# Side-chain swaps in a minibinder against a DUF2442 protein

The target is a bacterial DUF2442 domain-containing protein.

Target sequence: MPSLVAVSALPSYYLQVSYEDGTTGKVNLSHLVGQGVFSAWQDVSFFNQVKVGEFGELTWGQGIDLCPDALYLQLTGKSPEEVFPGSSLNSHA

Starting binder: SLPPPPSRRVLEALKEAVLDFARAHPSYFLDGKLKDMFLRLLDEGDYIGVARFVKAFPNYNRFILRVIIDETEDEDLREYAEALLEYINQ

Co-folded model of the target and the binder:
């Protein structure tokens, strides 16, 4: 799985993301705003502070973070099983 | 170059640490499919599958493993998590 290399906030709770393999795209997060920990995003200046964390995660800090692999699979239309076939001992190299 | 085989107790400890992580980081997993895959491998005791899973999804697992290493008081779990993290970097 390629690493996330850049993220930035766009209007209306979109994120622009770029991965090291050249994959780029926009992710709509507006449906999460105000729900649970995402209530913090109601402050748009806080939402705009998204960054790539020290360990490659998407983060706003304060325990609010997203997995880059889940977003990559969504952007490319790939399934987790396509990358890793469940409990099989068949693994990628 | 696979990590040394962990005991069943260490795999159970890792499972509990992943569940603790999920509680502290509820936004991280989104649809939960990667979490479910990881937890199933741990439940099954498939330590070869665990190592291959963390290498397949290094960005998913690097953050989780780092948090576990920093927070756990279980020395055997910390050692195994460090070995998995090193395996990601091979």

Every structure and every effect on binding described here was computed, not measured in an experiment.

## 1. p.Phe63Lys

With p.Phe63Lys, predicted binding held steady versus the baseline, the starting design. In the binder's fourth helix, Phe63 had rested against the target's Phe55, Glu57 and Asp65. Lysine stayed against Phe55 and Glu57 and formed salt bridges with both acids. The charge pairing may only have repaid the loss of the ring, and the swap was not kept.

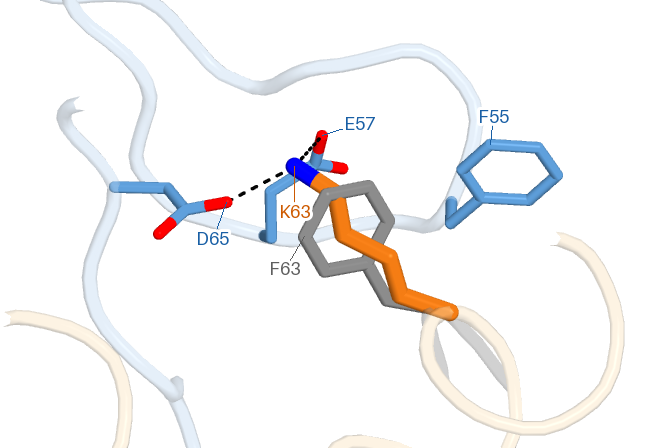
The p.Phe63Lys swap beside target Phe55, Glu57 and Asp65, with the old side chain gray, the new one orange and target residues blue. Only one of the repeated predictions is pictured each time, with dashes for its possible hydrogen bonds; the text follows the consensus of the predictions, so the two can differ.

## 2. p.Phe63His

The p.Phe63His swap made no real difference to predicted binding. The smaller, more polar ring still met target Phe55 and Glu57 but let go of Asp65. All three side chains modelled here reached Phe55 and Glu57, which suggests that covering this patch mattered more than the chemistry used. Phe63 stayed.

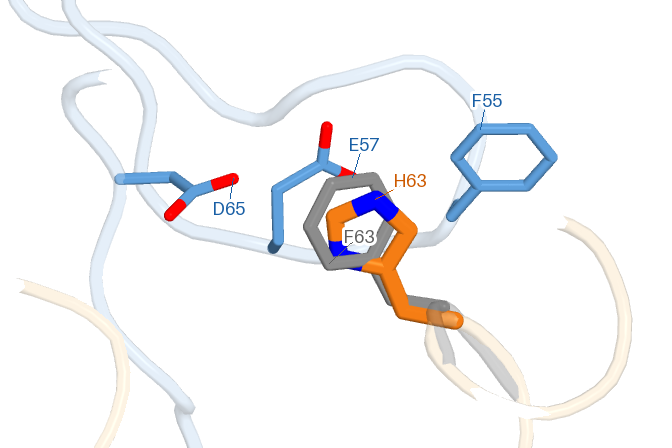
Close-up of p.Phe63His with target Phe55, Glu57 and Asp65.

## 3. p.His25Asn

The p.His25Asn variant's predicted affinity for the target decreased. His25, in a binder loop, had lain against target Asp65 and hydrogen-bonded to it. Asparagine can also donate a hydrogen bond, but it is shorter and may not have reached. The variant could not be placed reliably on the target, so that explanation is tentative. Histidine was retained.

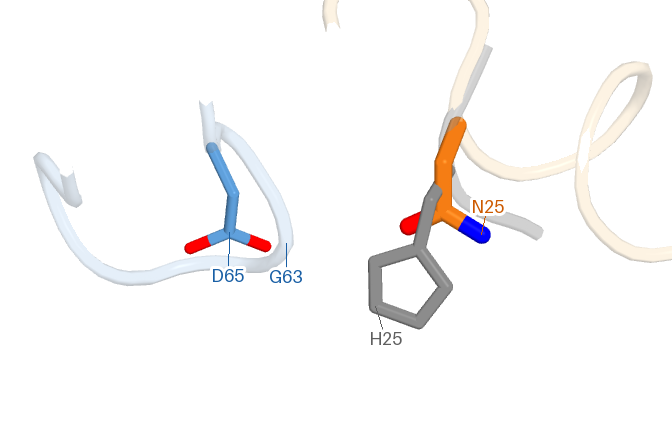
Close-up of p.His25Asn with target Gly63 and Asp65.

## 4. p.Met37His

With p.Met37His, modelled binding deteriorated versus the baseline. Met37, in the binder's second helix, had lain across the target's Pro80 and Phe84. A flexible, nonpolar methionine can mould itself to such rings, whereas a rigid, polar imidazole probably fits less well. No trustworthy arrangement of the complex emerged to check this against, and the swap was dropped.

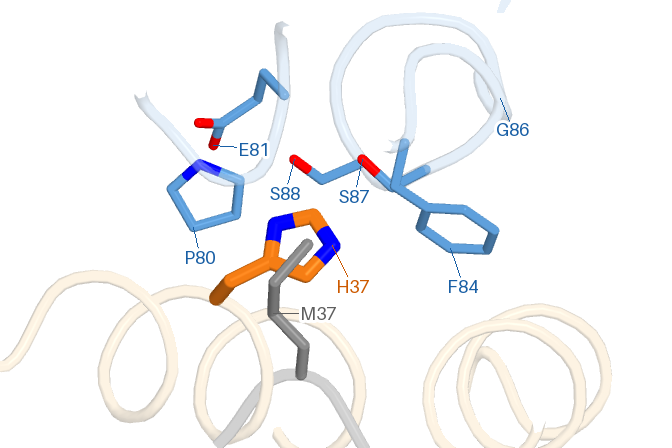
Close-up of p.Met37His with target residues including Pro80, Glu81 and Phe84.

## 5. p.Phe53His

The p.Phe53His swap left expected binding about the same. Phe53, in the binder's third helix, had leaned on target Phe84, and histidine did likewise. The polar ring disfavored at position 37 was thus tolerated beside the same target residue, perhaps because here it replaced another flat ring. The baseline kept phenylalanine.

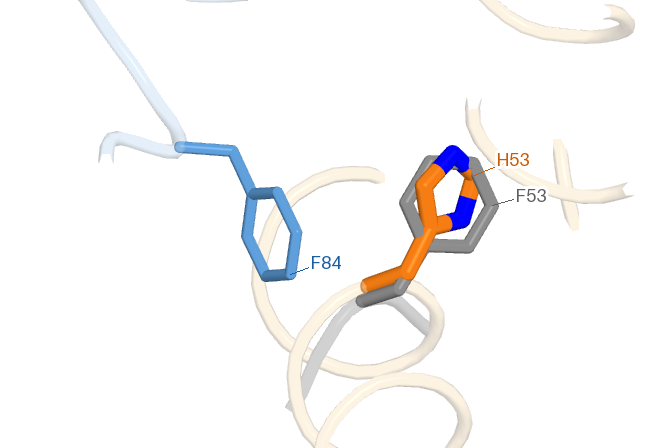
Close-up of p.Phe53His with target Phe84.

## 6. p.Asn59Leu

The p.Asn59Leu variant's computed affinity was maintained. In the binder's fourth helix, Asn59 had hydrogen-bonded to the target's Pro2 backbone, Ser3 and Asp69, while nestling against Ser3, Pro68 and Asp69. Leucine gave up that polar network but filled the same space and bonded to Asp69 through its backbone. The asparagine's bonds therefore seemed dispensable, although it stayed in the baseline.

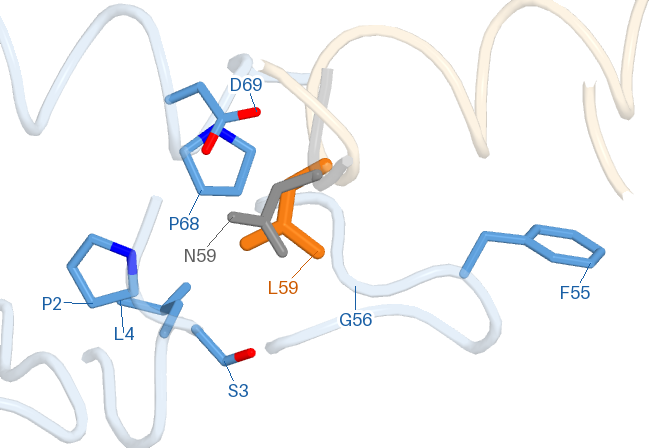
Close-up of p.Asn59Leu with target residues including Pro2, Ser3, Pro68 and Asp69.

## 7. p.Phe57Arg

With p.Phe57Arg, predicted binding fell below the baseline. From a binder loop, Phe57 had touched the target's Met1, Asp69, Pro80, Val83 and Phe84, a mostly hydrophobic group. Arginine might have paired with Asp69, but its charge would be costly to bury among the others. That remains an inference, since the variant's position on the target was uncertain. The swap was discarded.

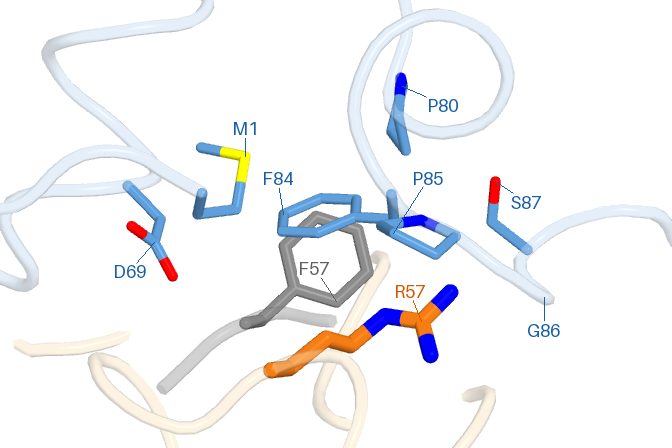
Close-up of p.Phe57Arg with target residues including Met1, Asp69, Pro80 and Phe84.

## 8. p.Arg66Val

The p.Arg66Val swap made modelled binding neither stronger nor weaker. Arg66, in the binder's fourth helix, had rested on target Phe55, and the much shorter valine still reached it, so neither length nor charge appeared essential. Elsewhere, binder His25 lost its close packing with target Asp65, while binder Leu30 gained target Leu71. Arg66 remained.

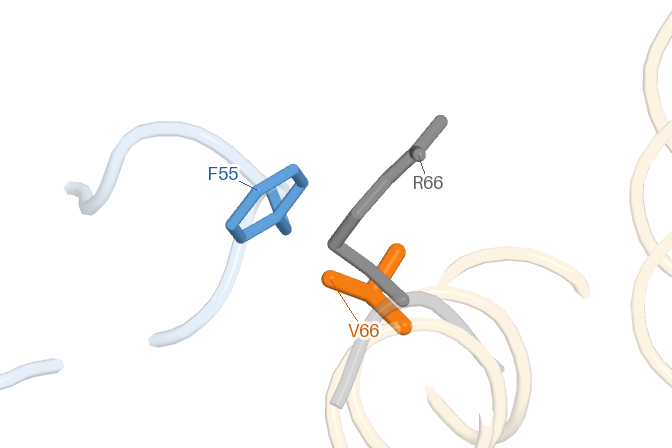
Close-up of p.Arg66Val with target Phe55.

## 9. p.Asn59Ser

The p.Asn59Ser variant's expected affinity was essentially unchanged. Serine lost the asparagine's hydrogen bonds and touched only target Pro68, and binder Met37 exchanged target Phe84 for Glu81. Taken with the leucine variant, this suggested that position 59 needed neither its polar network nor its bulk, however well connected it looked. The swap was not adopted.

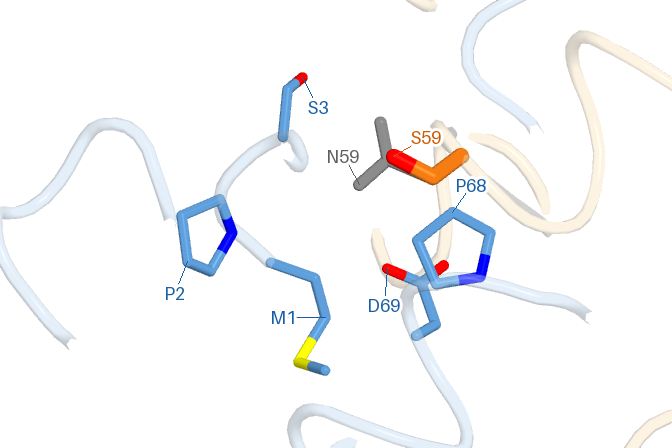
Close-up of p.Asn59Ser with target Met1, Pro2, Ser3, Pro68 and Asp69.

## 10. p.Gly49Trp

With p.Gly49Trp, computed binding stayed level with the baseline. Gly49, in the binder's third helix, had only grazed target Phe84. Tryptophan spread over Phe84 and Gly86, while binder His25 again loosened against target Asp65. There was evidently room for a large ring, but the added contact brought no net benefit, and glycine stayed.

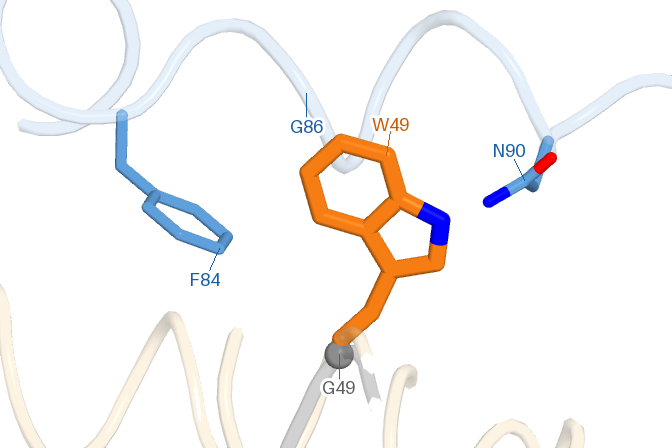
Close-up of p.Gly49Trp with target Phe84, Gly86 and Asn90.

## 11. p.Asp46His

The p.Asp46His swap had no appreciable effect on predicted binding. Asp46, in a binder loop, had just brushed Leu89 near the end of the target chain, and histidine made similarly faint contact with Leu89 and Asn90. The position was probably too peripheral for the lost charge to matter. The baseline was unchanged.

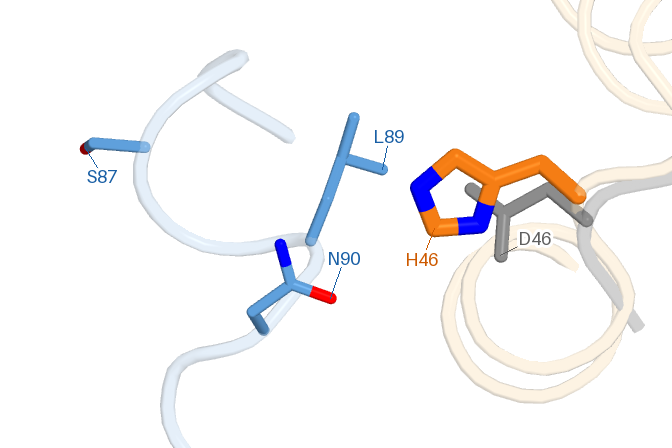
Close-up of p.Asp46His with target Ser87, Leu89 and Asn90.

## 12. p.Pro58Tyr

The p.Pro58Tyr variant's modelled affinity was maintained. Pro58, at the start of the binder's fourth helix, had skimmed the target's Met1 and Asp69. Tyrosine instead hydrogen-bonded to target Ser3. A bond at the rim has to compete with water, which may be why it added so little. Proline was kept.

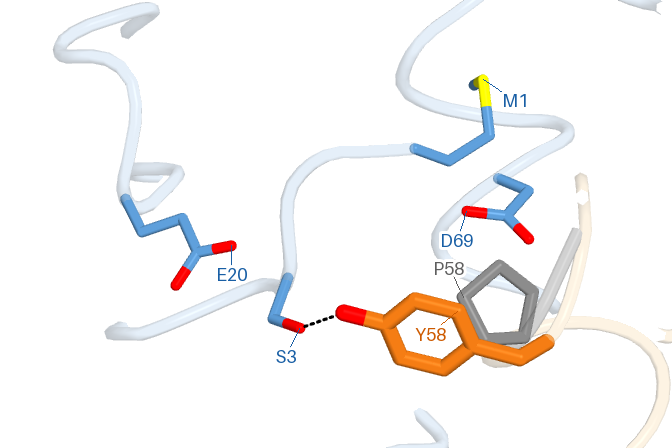
Close-up of p.Pro58Tyr with target Met1, Ser3, Glu20 and Asp69.

## 13. p.Ser27Gly

With p.Ser27Gly, expected binding held steady. In a binder loop, Ser27 had sat against target Phe38 and hydrogen-bonded to the backbone of target Asp65. Glycine made only glancing contact with Phe38, Asp65 and Leu66. Neighboring binder Tyr28, which paired backbone to backbone with target Asp65 and Cys67, may have been enough to hold the loop. Serine stayed.

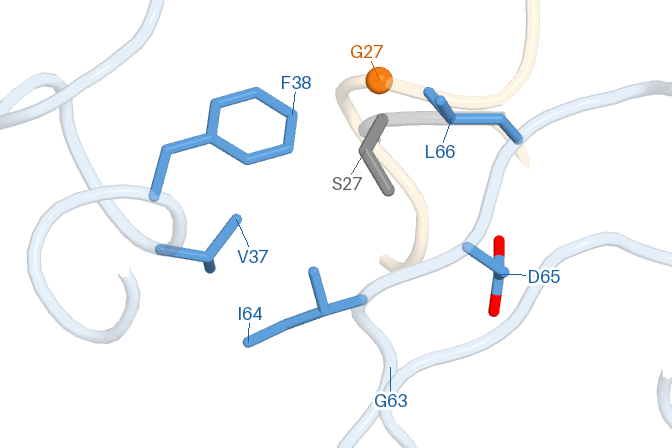
Close-up of p.Ser27Gly with target residues including Phe38, Asp65 and Leu66.

## 14. p.Arg40Glu

The p.Arg40Glu swap made predicted binding stronger, and this variant became the baseline. Position 40 lies in the binder's second helix, and neither arginine nor glutamate there held a lasting contact with the target. The only addition was elsewhere, between binder Pro58 and target Met1. The charge reversal may have acted through the binder's own fold, but the contacts did not explain the gain.

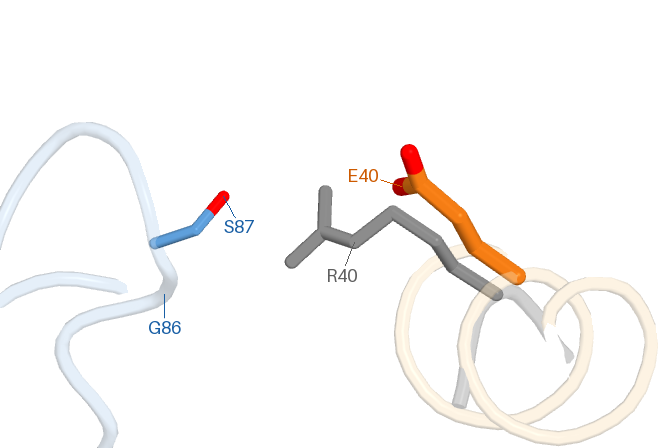
Close-up of p.Arg40Glu with target Gly86 and Ser87.

## 15. p.Tyr60Leu

The p.Tyr60Leu variant's predicted affinity increased over the Glu40 baseline, and the swap was carried forward. In the binder's fourth helix, Tyr60 had lain against target Cys67 and Asp69, with a backbone hydrogen bond to Asp69. Leucine preserved all of this.

The differences lay around it. Binder Leu30 gained the target's Ala70 and Leu71, and binder Leu34 gained Asp69, while binder Pro58 left Met1. A smaller side chain may have let the surfaces settle together, although similar leucine contacts had appeared in variants that brought no benefit.

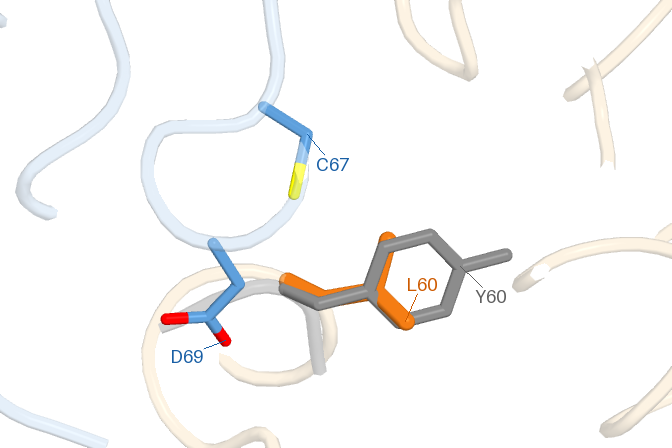
Close-up of p.Tyr60Leu with target Cys67 and Asp69.

## 16. p.Ala56Leu

With p.Ala56Leu, computed binding deteriorated versus the baseline carrying Glu40 and Leu60. Ala56, in the binder's third helix, had lightly touched the target's Met1, Val83 and Phe84. Leucine pressed against Val83 and Phe84 and made a backbone-to-backbone hydrogen bond with Met1, but binder Phe57 lost target Pro80. The extra bulk plausibly unseated that important neighbor, and the swap was rejected.

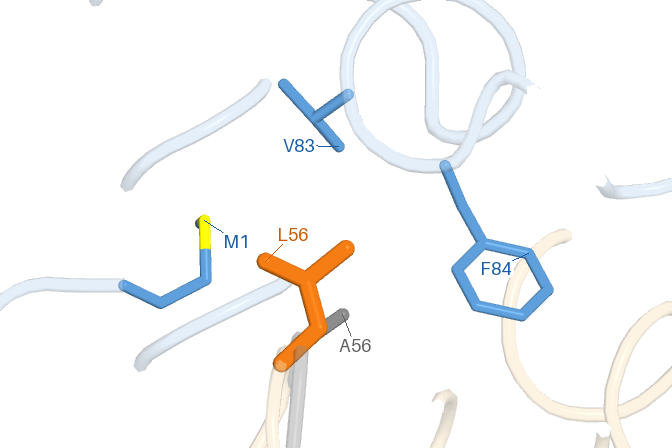
Close-up of p.Ala56Leu with target Met1, Val83 and Phe84.

## 17. p.Leu41Ala

The p.Leu41Ala swap made modelled binding stronger than that same baseline, and it was kept. Leu41, in the binder's second helix, had rested on target Phe84, whereas alanine made no persistent contact. Binder Pro58 regained target Met1, but binder Leu30, Met37 and Arg52 lost the target's Ala70, Glu81 and Phe84, respectively. Trimming the side chain may have eased crowding around Phe84, though the contacts alone did not account for the result.

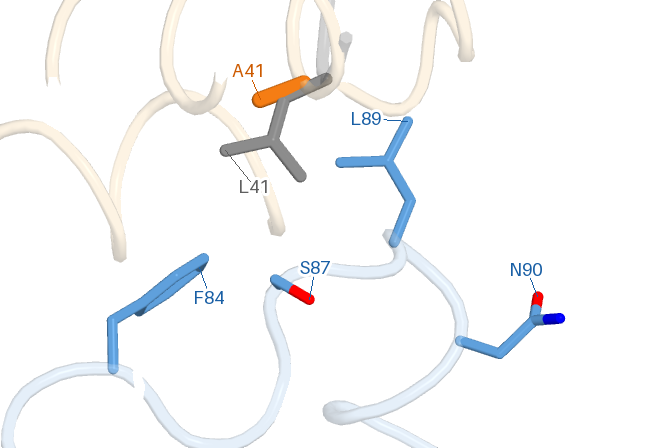
Close-up of p.Leu41Ala with target Phe84, Ser87, Leu89 and Asn90.

## The final design

The best design combined p.Arg40Glu, p.Tyr60Leu and p.Leu41Ala. It was predicted to bind far better than the starting design, with a confidently modelled interface.

Final binder: SLPPPPSRRVLEALKEAVLDFARAHPSYFLDGKLKDMFLEALDEGDYIGVARFVKAFPNLNRFILRVIIDETEDEDLREYAEALLEYINQ

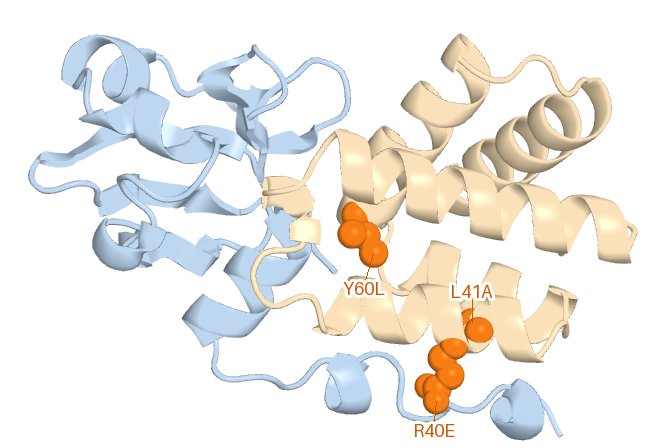
The final complex, with the target pale blue, the binder pale orange and the side chains that differ from the start shown as orange spheres.

## What this target wants from a binder

The predictions favor nonpolar cover for the target's Pro80, Val83 and Phe84, supplied chiefly by binder Phe57 and flexible Met37, with a ring at 53 alongside. They also favor binder His25 bonded to target Asp65. Nearby, binder Tyr28 paired with the backbone of target Asp65 and Cys67, and binder Leu30 and Leu34 lay along the target's Leu66 to Leu73 stretch, though these three were never swapped.

Around that core, the models prefer modest side chains: leucine over tyrosine at binder position 60, and alanine over leucine at 41 and 56. They also prefer glutamate to arginine at 40, for reasons that remained unclear. Binder positions 27, 46, 49, 58, 59, 63 and 66 tolerated the alternatives tried.

The predictions argue against arginine at 57, histidine at 37, asparagine at 25 and added bulk at 56. Nor do they reward contacts for their own sake, since new salt bridges, a rim hydrogen bond and a large added ring all left expected binding about where it was.